# A minibinder against an Ochrophyta peptidylprolyl isomerase

A single tryptophan, surrounded by phenylalanines and tyrosines, marks the binding site on this peptidylprolyl isomerase from Ochrophyta. Charged and polar residues line the rim. All structures and outcomes described here came from calculation, not from experiment.

Target sequence: MAPKTVTDKVIFAIRELKDFRGSSRQAIAKYLKSEFGFQNPAQLKKVFKAAVIKGLLVQNGQSFKVKGEEYEDTSPKVTIEELVEGDGDFASHGDLVEMSYVGKLDSGHTFDSAKSFKFTLGAGDVIKGWDQGIDGMRVGGERKLVVPSSLGYGQKGSKPDIPPGATLHFKVRLISKE

Starting minibinder: MKTPEEYGKIVKDLYEKYVKKGKLPLPQFISEEVFERFLNGEYDDERGELLLKQYAEKVKEYLKKQ

Here is the predicted structure of the unmutated complex.
Amino acid sequence: MAPKTVTDKVIFAIRELKDFRGSSRQAIAKYLKSEFGFQNPAQLKKVFKAAVIKGLLVQNGQSFKVKGEEYEDTSPKVTIEELVEGDGDFASHGDLVEMSYVGKLDSGHTFDSAKSFKFTLGAGDVIKGWDQGIDGMRVGGERKLVVPSSLGYGQKGSKPDIPPGATLHFKVRLISKE
Amino acid sequence: MKTPEEYGKIVKDLYEKYVKKGKLPLPQFISEEVFERFLNGEYDDERGELLLKQYAEKVKEYLKKQ
């Protein structure tokens, strides 16, 4: 049944947005505009306040959830498989790390490899999947990383070897850090 | 040892000869932001110099396979 009241529309919007952090006022307002043609910021502000007071919504900072409802985190993440833990020091953001790696596509084709490559971890100097997936490795450790395209080369890809939207598979080894 | 400007010229030349023509991929480990800084002539920090040096060396190895 379609929501009738502004309050019911807000609840419907939060349930459709499914943001595990809660839905922002801006996201809810955008949804109400696009799906219901509703554009009354003053009324919406009052509806949020009343819904929280009545216990229909729970506010956390600038975002809202329907009371008693939680949603799963569906944001893209690097999939990490620890192959070898290693026994040296942990790598963290700001460290100069030395890596060996082999990178493959879903097809199994190797698009890149190196026996030694150095970069500053967490500085945005490499693809996002590496900054996330290498953080916390110990020297001597090895990981398999599955990097979704949003954390790799996105819809652009990288010609000639990396097509648009490609998932990247890495086997990485942390050789040293400083 | 090459300067960052010398590495930058090598990488730009190899981009035009190979990457633009689809013969050699962009380095897959280097972020698009770092590569754009390189194309804009921004070689003035130690992190950029390190990445450009390593990219240039990797391309030289590719050329030896030719």

The binder had 66 residues, so every residue numbered above 66 belongs to the target, and all lower numbers refer to the binder. In the starting model, a binder loop carrying Gln28, Phe29 and Ser31 lay across the site, while the third helix, carrying Arg47, Leu51, Gln54 and Lys58, ran alongside it. Each candidate was made from the best design so far, the current lead, and compared with it.

## Candidate 1: p.Phe29Ile

Predicted affinity increased with the loop mutation p.Phe29Ile. Phenylalanine had packed against the target's Tyr101 and Phe117. Isoleucine kept those partners, also reached Val126, Trp130 and Phe170, and formed a backbone hydrogen bond with Ile127 in place of one to Tyr153. The smaller, branched side chain probably seated better in this hydrophobic pocket. This candidate became the current lead.

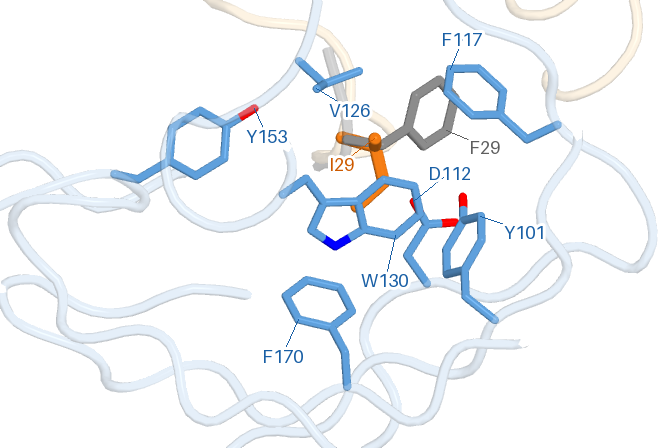
Position 29 in p.Phe29Ile, with the old side chain in gray, the new one in orange and target residues, including Tyr101, Trp130 and Phe170, in blue. Each close-up shows one of several predicted models, with close polar atoms joined by dashes; the text follows the consensus of the predictions, so the two can differ.

## Candidate 2: p.Leu14Tyr and p.Lys23Glu

The calculation favored p.Leu14Tyr combined with p.Lys23Glu. Position 14, in the first helix, had no lasting target contact before or after, and loop residue 23 went from none to merely grazing Pro160. Nearby, Pro25 gained packing on Asp161, but the contacts did not clearly explain the improvement. Both mutations were carried forward.

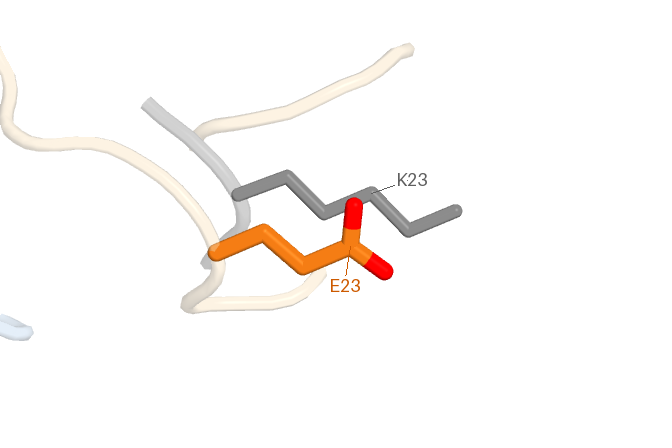
The p.Lys23Glu site, with no target residue near enough to draw.

## Candidate 3: p.Pro25Gln and p.Ile29Tyr

Together, the loop mutations p.Pro25Gln and p.Ile29Tyr gave a poorer predicted binder. Gln25 traded proline's contact with Pro160 for packing and a hydrogen bond at Phe111. Tyr29 touched Tyr101, Phe117 and Trp130, but lost Val126, Phe170 and the backbone bonds to Ile127 and Tyr153. A large ring may have fitted the pocket less well, although removing the proline could also have loosened the loop.

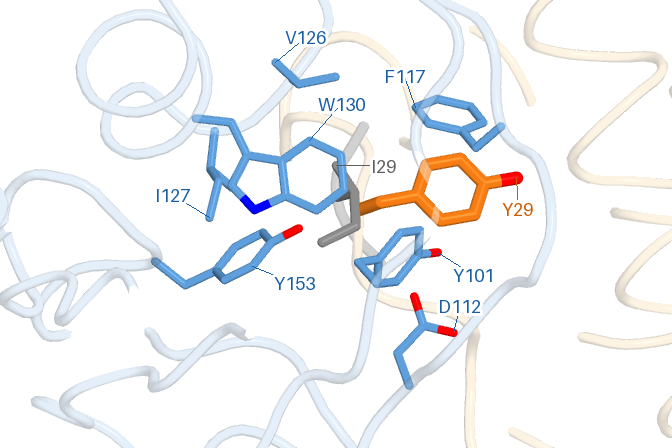
The p.Ile29Tyr site with target residues Tyr101, Phe117, Ile127 and Trp130.

## Candidate 4: p.Ile30Tyr and p.Gln54Ile

With p.Ile30Tyr and p.Gln54Ile, predicted affinity decreased sharply, and the binder could not be placed reliably. Ile30 in the loop and Gln54 in the third helix had both rested on Phe117, and Gln54 had hydrogen bonded to the Lys118 backbone. An isoleucine side chain cannot make that bond, and tyrosine may have crowded Phe117. Either change could have been responsible.

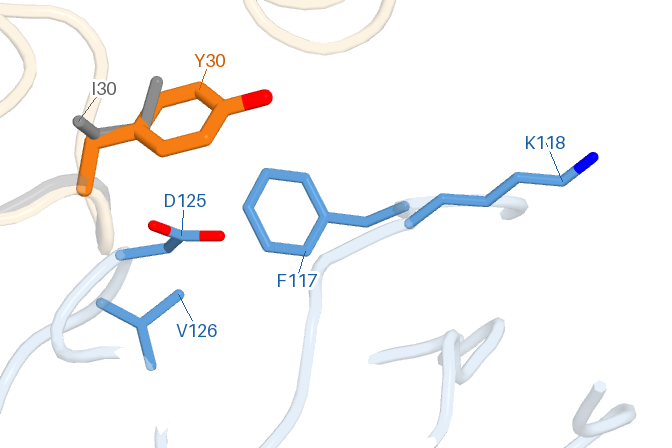
The p.Ile30Tyr site beside target residues Phe117, Lys118, Asp125 and Val126.

## Candidate 5: p.Gln28Leu, p.Ile29Tyr and p.Arg47Leu

The combination of p.Gln28Leu, p.Ile29Tyr and p.Arg47Leu was strongly disfavored by the calculation. No dependable binding arrangement emerged. The mutations removed the Gln28 amide that bonded to Tyr153 and Ser158, the isoleucine in the pocket, and the salt bridge from Arg47 to Asp125. Their separate effects could not be distinguished.

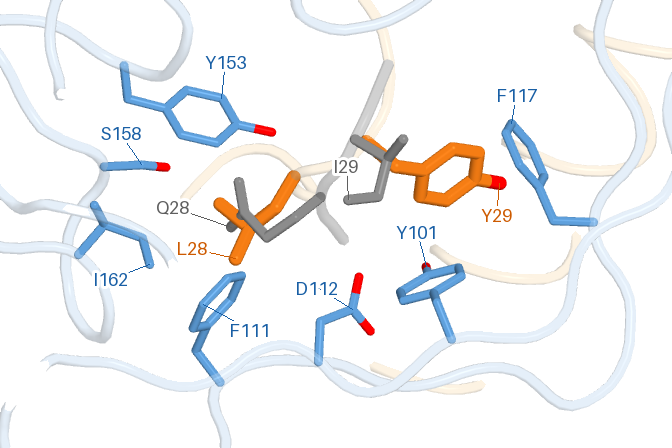
The p.Ile29Tyr and p.Gln28Leu sites with target residues Tyr101, Phe111, Tyr153 and Ser158.

## Candidate 6: p.Glu23Met

Predicted affinity was essentially unchanged by p.Glu23Met. Glutamate had only brushed Pro160, and methionine made no persistent contact, so the charge at this loop position seemed to matter little. The current lead kept Glu23.

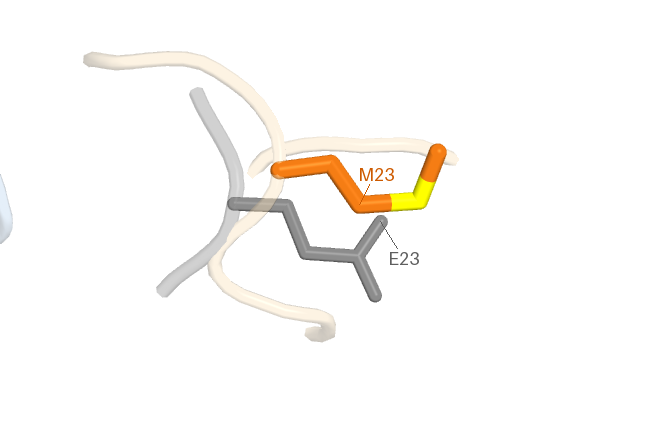
The p.Glu23Met site, where no target residue lies within drawing range.

## Candidate 7: p.Gly22Ala

The mutation p.Gly22Ala was about neutral in the calculation. Both residues sat in the loop at the fringe of Pro160, where an added methyl group apparently neither helped nor obstructed. Gly22 was retained.

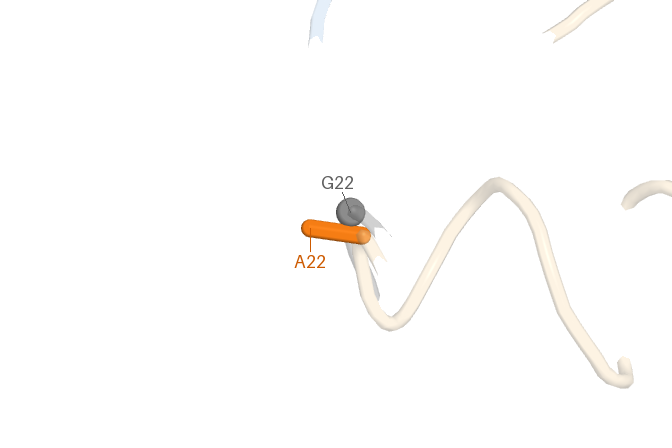
The p.Gly22Ala site, shown without target residues because none is close enough.

## Candidate 8: p.Leu51Ala

In the third helix, p.Leu51Ala was predicted to destabilize the complex severely. Leucine had packed against Phe117, Phe119 and Asp125, whereas alanine held none of these contacts. The loop also lost interactions with Phe111, Asp112 and Asp161, suggesting that Leu51 both covered a hydrophobic patch and helped position the rest of the binder.

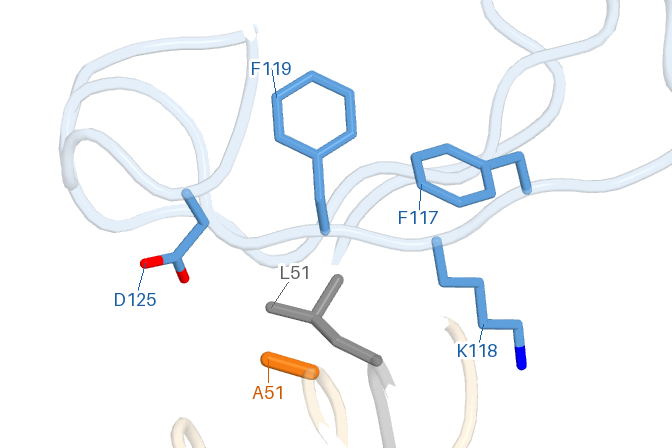
The p.Leu51Ala site facing target residues Phe117, Phe119 and Asp125.

## Candidate 9: p.Val34Leu and p.Leu51Tyr

Pairing p.Val34Leu with p.Leu51Tyr produced a much poorer predicted binder. Residue 34, in the second helix, packed on Asp125 in both forms. Tyr51 lost Phe117 but made new hydrogen bonds to Asp125 and the Thr120 backbone. These may not have repaid the cost of fitting a bulky, polar ring into leucine's place, though Leu34 could have contributed too.

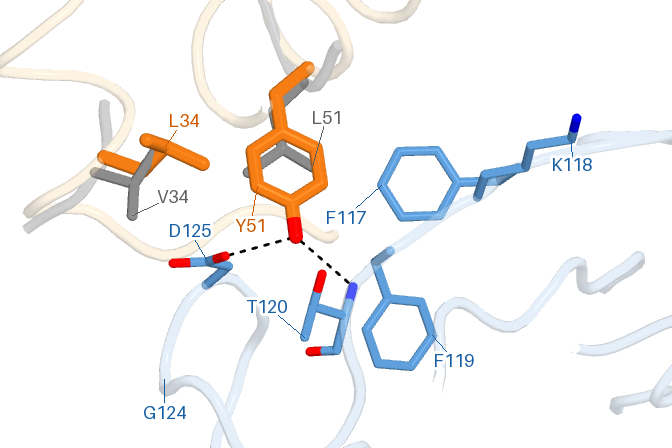
The p.Leu51Tyr and p.Val34Leu sites with target residues Phe119, Thr120 and Asp125.

## Candidate 10: p.Glu32Asp and p.Arg47Lys

Predicted affinity decreased when p.Glu32Asp and p.Arg47Lys were introduced. Both preserved charge, yet both lost a salt bridge. Asp32, in the second helix, scarcely reached Lys156, and Lys47 left Asp125 and only skimmed Gly94 and Thr120. Side-chain length and geometry probably mattered as well as charge.

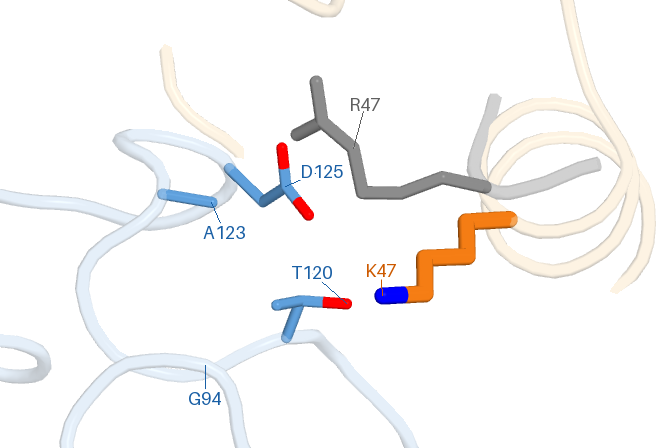
The p.Arg47Lys site with target residues Gly94, Thr120, Ala123 and Asp125.

## Candidate 11: p.Gly22Ser, p.Leu24Phe and p.Leu51Phe

The calculation heavily disfavored p.Gly22Ser, p.Leu24Phe and p.Leu51Phe together. Loop residues 22 and 24 remained in marginal contact around Lys159 and Pro160. Phe51 kept leucine's partners and added Val126, but Pro25 lost Asp161 and the Gln28 side chain lost Tyr153. The larger ring may have shifted the binder, although this candidate did not isolate its effect.

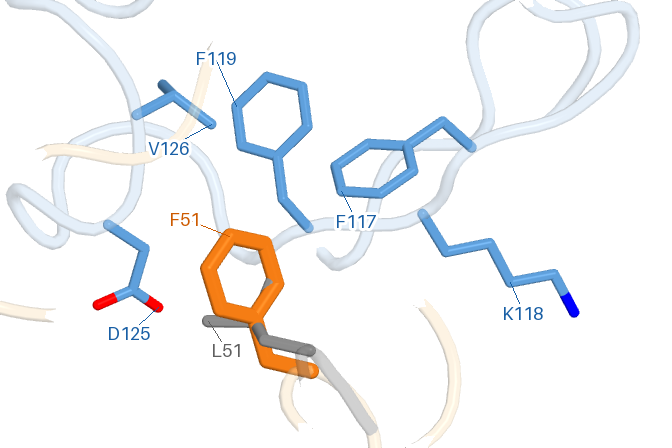
The p.Leu51Phe site among target residues Phe117, Phe119, Asp125 and Val126.

## Candidate 12: p.Leu50Glu

The mutation p.Leu50Glu was predicted to destabilize the complex. Leu50, in the third helix, had packed against Leu96 on a target strand, and glutamate made no stable contact. Losing this small hydrophobic pairing was the likely cost.

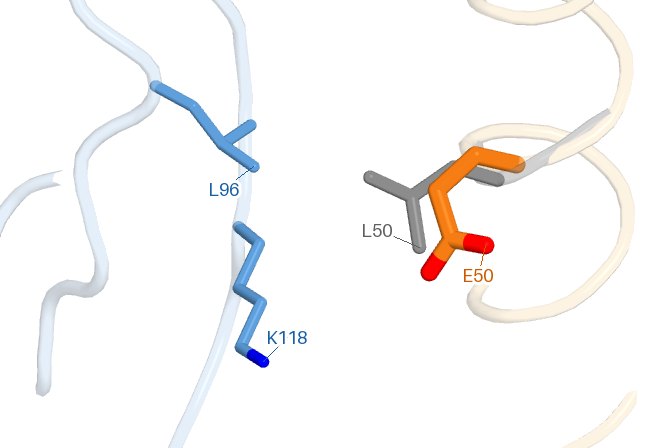
The p.Leu50Glu site near target residues Leu96 and Lys118.

## Candidate 13: p.Lys58Leu

A poorer predicted binder resulted from p.Lys58Leu. From the third helix, lysine had formed a salt bridge with Asp112 and a hydrogen bond to the Ser113 backbone. Leucine gave up both and packed on Phe117 instead, which apparently did not compensate.

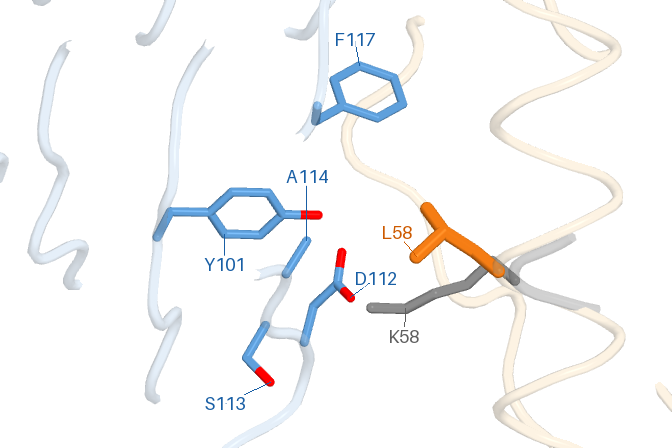
The p.Lys58Leu site with target residues Asp112, Ser113 and Phe117.

## Candidate 14: p.Lys58Arg

With p.Lys58Arg, predicted affinity stayed about level. Arginine reproduced the salt bridge to Asp112 and the bond to Ser113. Set beside the leucine result, this suggested that the position needed a long, positive side chain and that either would serve. The current lead kept lysine.

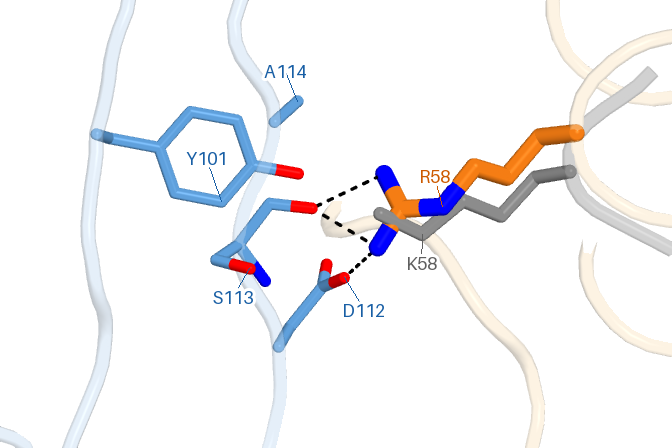
The p.Lys58Arg site with target residues Tyr101, Asp112 and Ser113.

## Candidate 15: p.Leu24Met and p.Gln28Leu

The loop mutations p.Leu24Met and p.Gln28Leu were together predicted to stabilize the complex. Leu24 had hardly touched the target, whereas the Met24 backbone hydrogen bonded to Ser158 and Lys159. Leu28 gave up glutamine's packing and polar contacts and made only a backbone bond to Tyr153, while Pro27 settled against Phe111 and Ile162. The gain may have come from a repositioned loop, and it suggested that p.Gln28Leu alone had not caused the failure of candidate 5. This candidate became the current lead.

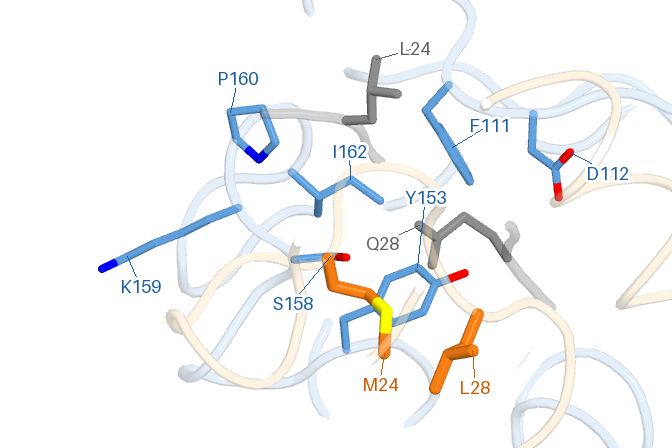
The p.Gln28Leu and p.Leu24Met sites with target residues Phe111, Tyr153, Ser158 and Lys159.

## Candidate 16: p.Leu51Phe

On its own, p.Leu51Phe decreased predicted affinity greatly. Phenylalanine added Phe117 and Val126 to the Phe119 and Asp125 contacts that leucine made in the current lead. However, Met24 lost its bonds to Ser158 and Lys159, and Pro27 left Phe111. As in candidate 11, extra local packing came with losses in the loop, consistent with a ring too large for this position.

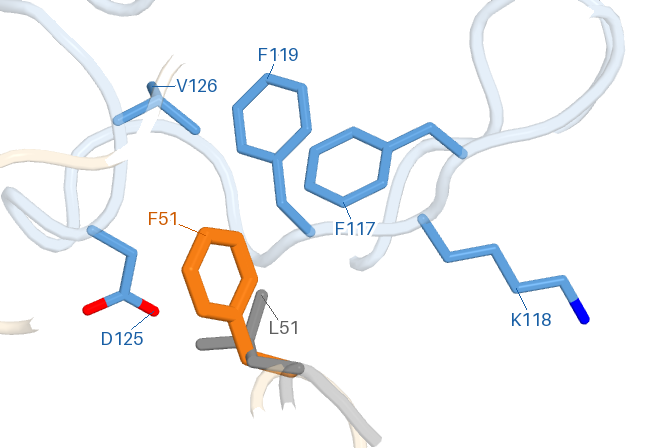
The p.Leu51Phe site against target residues Phe117, Lys118, Phe119 and Val126.

## Candidate 17: p.Met24Asp, p.Leu28Phe and p.Glu49Gln

Combining p.Met24Asp, p.Leu28Phe and p.Glu49Gln yielded a better predicted binder. Asp24 kept the backbone pairing with Lys159, packed on Ser158 and Lys159, and added a side-chain hydrogen bond to the Lys159 backbone, a role suited to a short carboxylate. Phe28 retained the bond to Tyr153 and gained packing on Asp112, while residue 49, in the third helix, stayed away from the target. Leu26 took up contacts with Asp161 and Ile162, although Pro27 lost Phe111 and Ile162, and Glu32 lost its salt bridge. No single mutation could be credited, and all were carried forward.

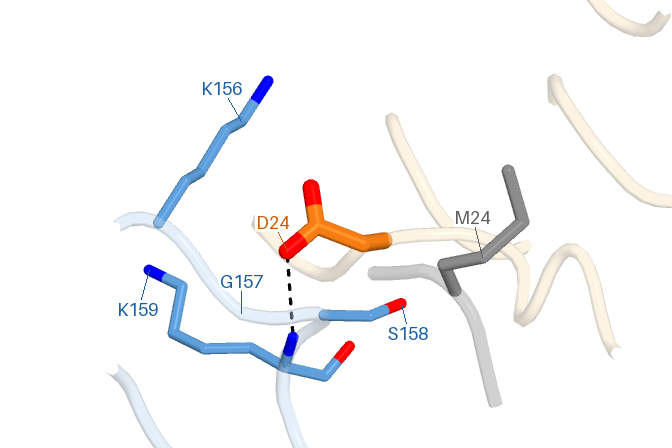
The p.Met24Asp site beside target residues Lys156, Gly157, Ser158 and Lys159.

## The final design

Candidate 17 was the best design overall, a far better predicted binder than the start, with a confidently modelled interface. It differed from the start by p.Leu14Tyr, p.Lys23Glu, p.Leu24Asp, p.Gln28Phe, p.Phe29Ile and p.Glu49Gln.

Final sequence: MKTPEEYGKIVKDYYEKYVKKGEDPLPFIISEEVFERFLNGEYDDERGQLLLKQYAEKVKEYLKKQ

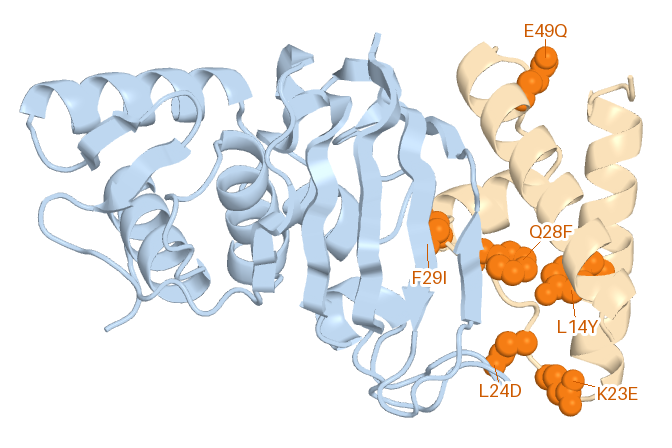
The whole final complex, with the target in pale blue, the binder in pale orange and side chains that differ from the start as orange spheres.

## What the target wanted from a binder

The predictions favored a loop anchored by a branched aliphatic residue, Ile29, against the target's Trp130 and Phe170, rather than an aromatic ring. Loop backbone bonds to Asp125, Ile127, Tyr153 and Lys159 supported this anchor. Asp24 and Phe28 were favored as part of a combination, while the tested side chains at positions 22 and 23 made little difference on their own.

On the third helix, the predictions favored leucine at position 51 against Phe117 and Phe119, a hydrophobic residue at 50, and lysine or arginine at 58 facing Asp112. Ile30 on Phe117, Arg47 paired with Asp125 and Gln54 bonded to the Lys118 backbone appeared worth keeping, though they were changed only in combinations. The clearest changes to avoid were shrinking Leu51 or replacing it with an aromatic residue, putting glutamate at 50 and removing the positive charge at 58.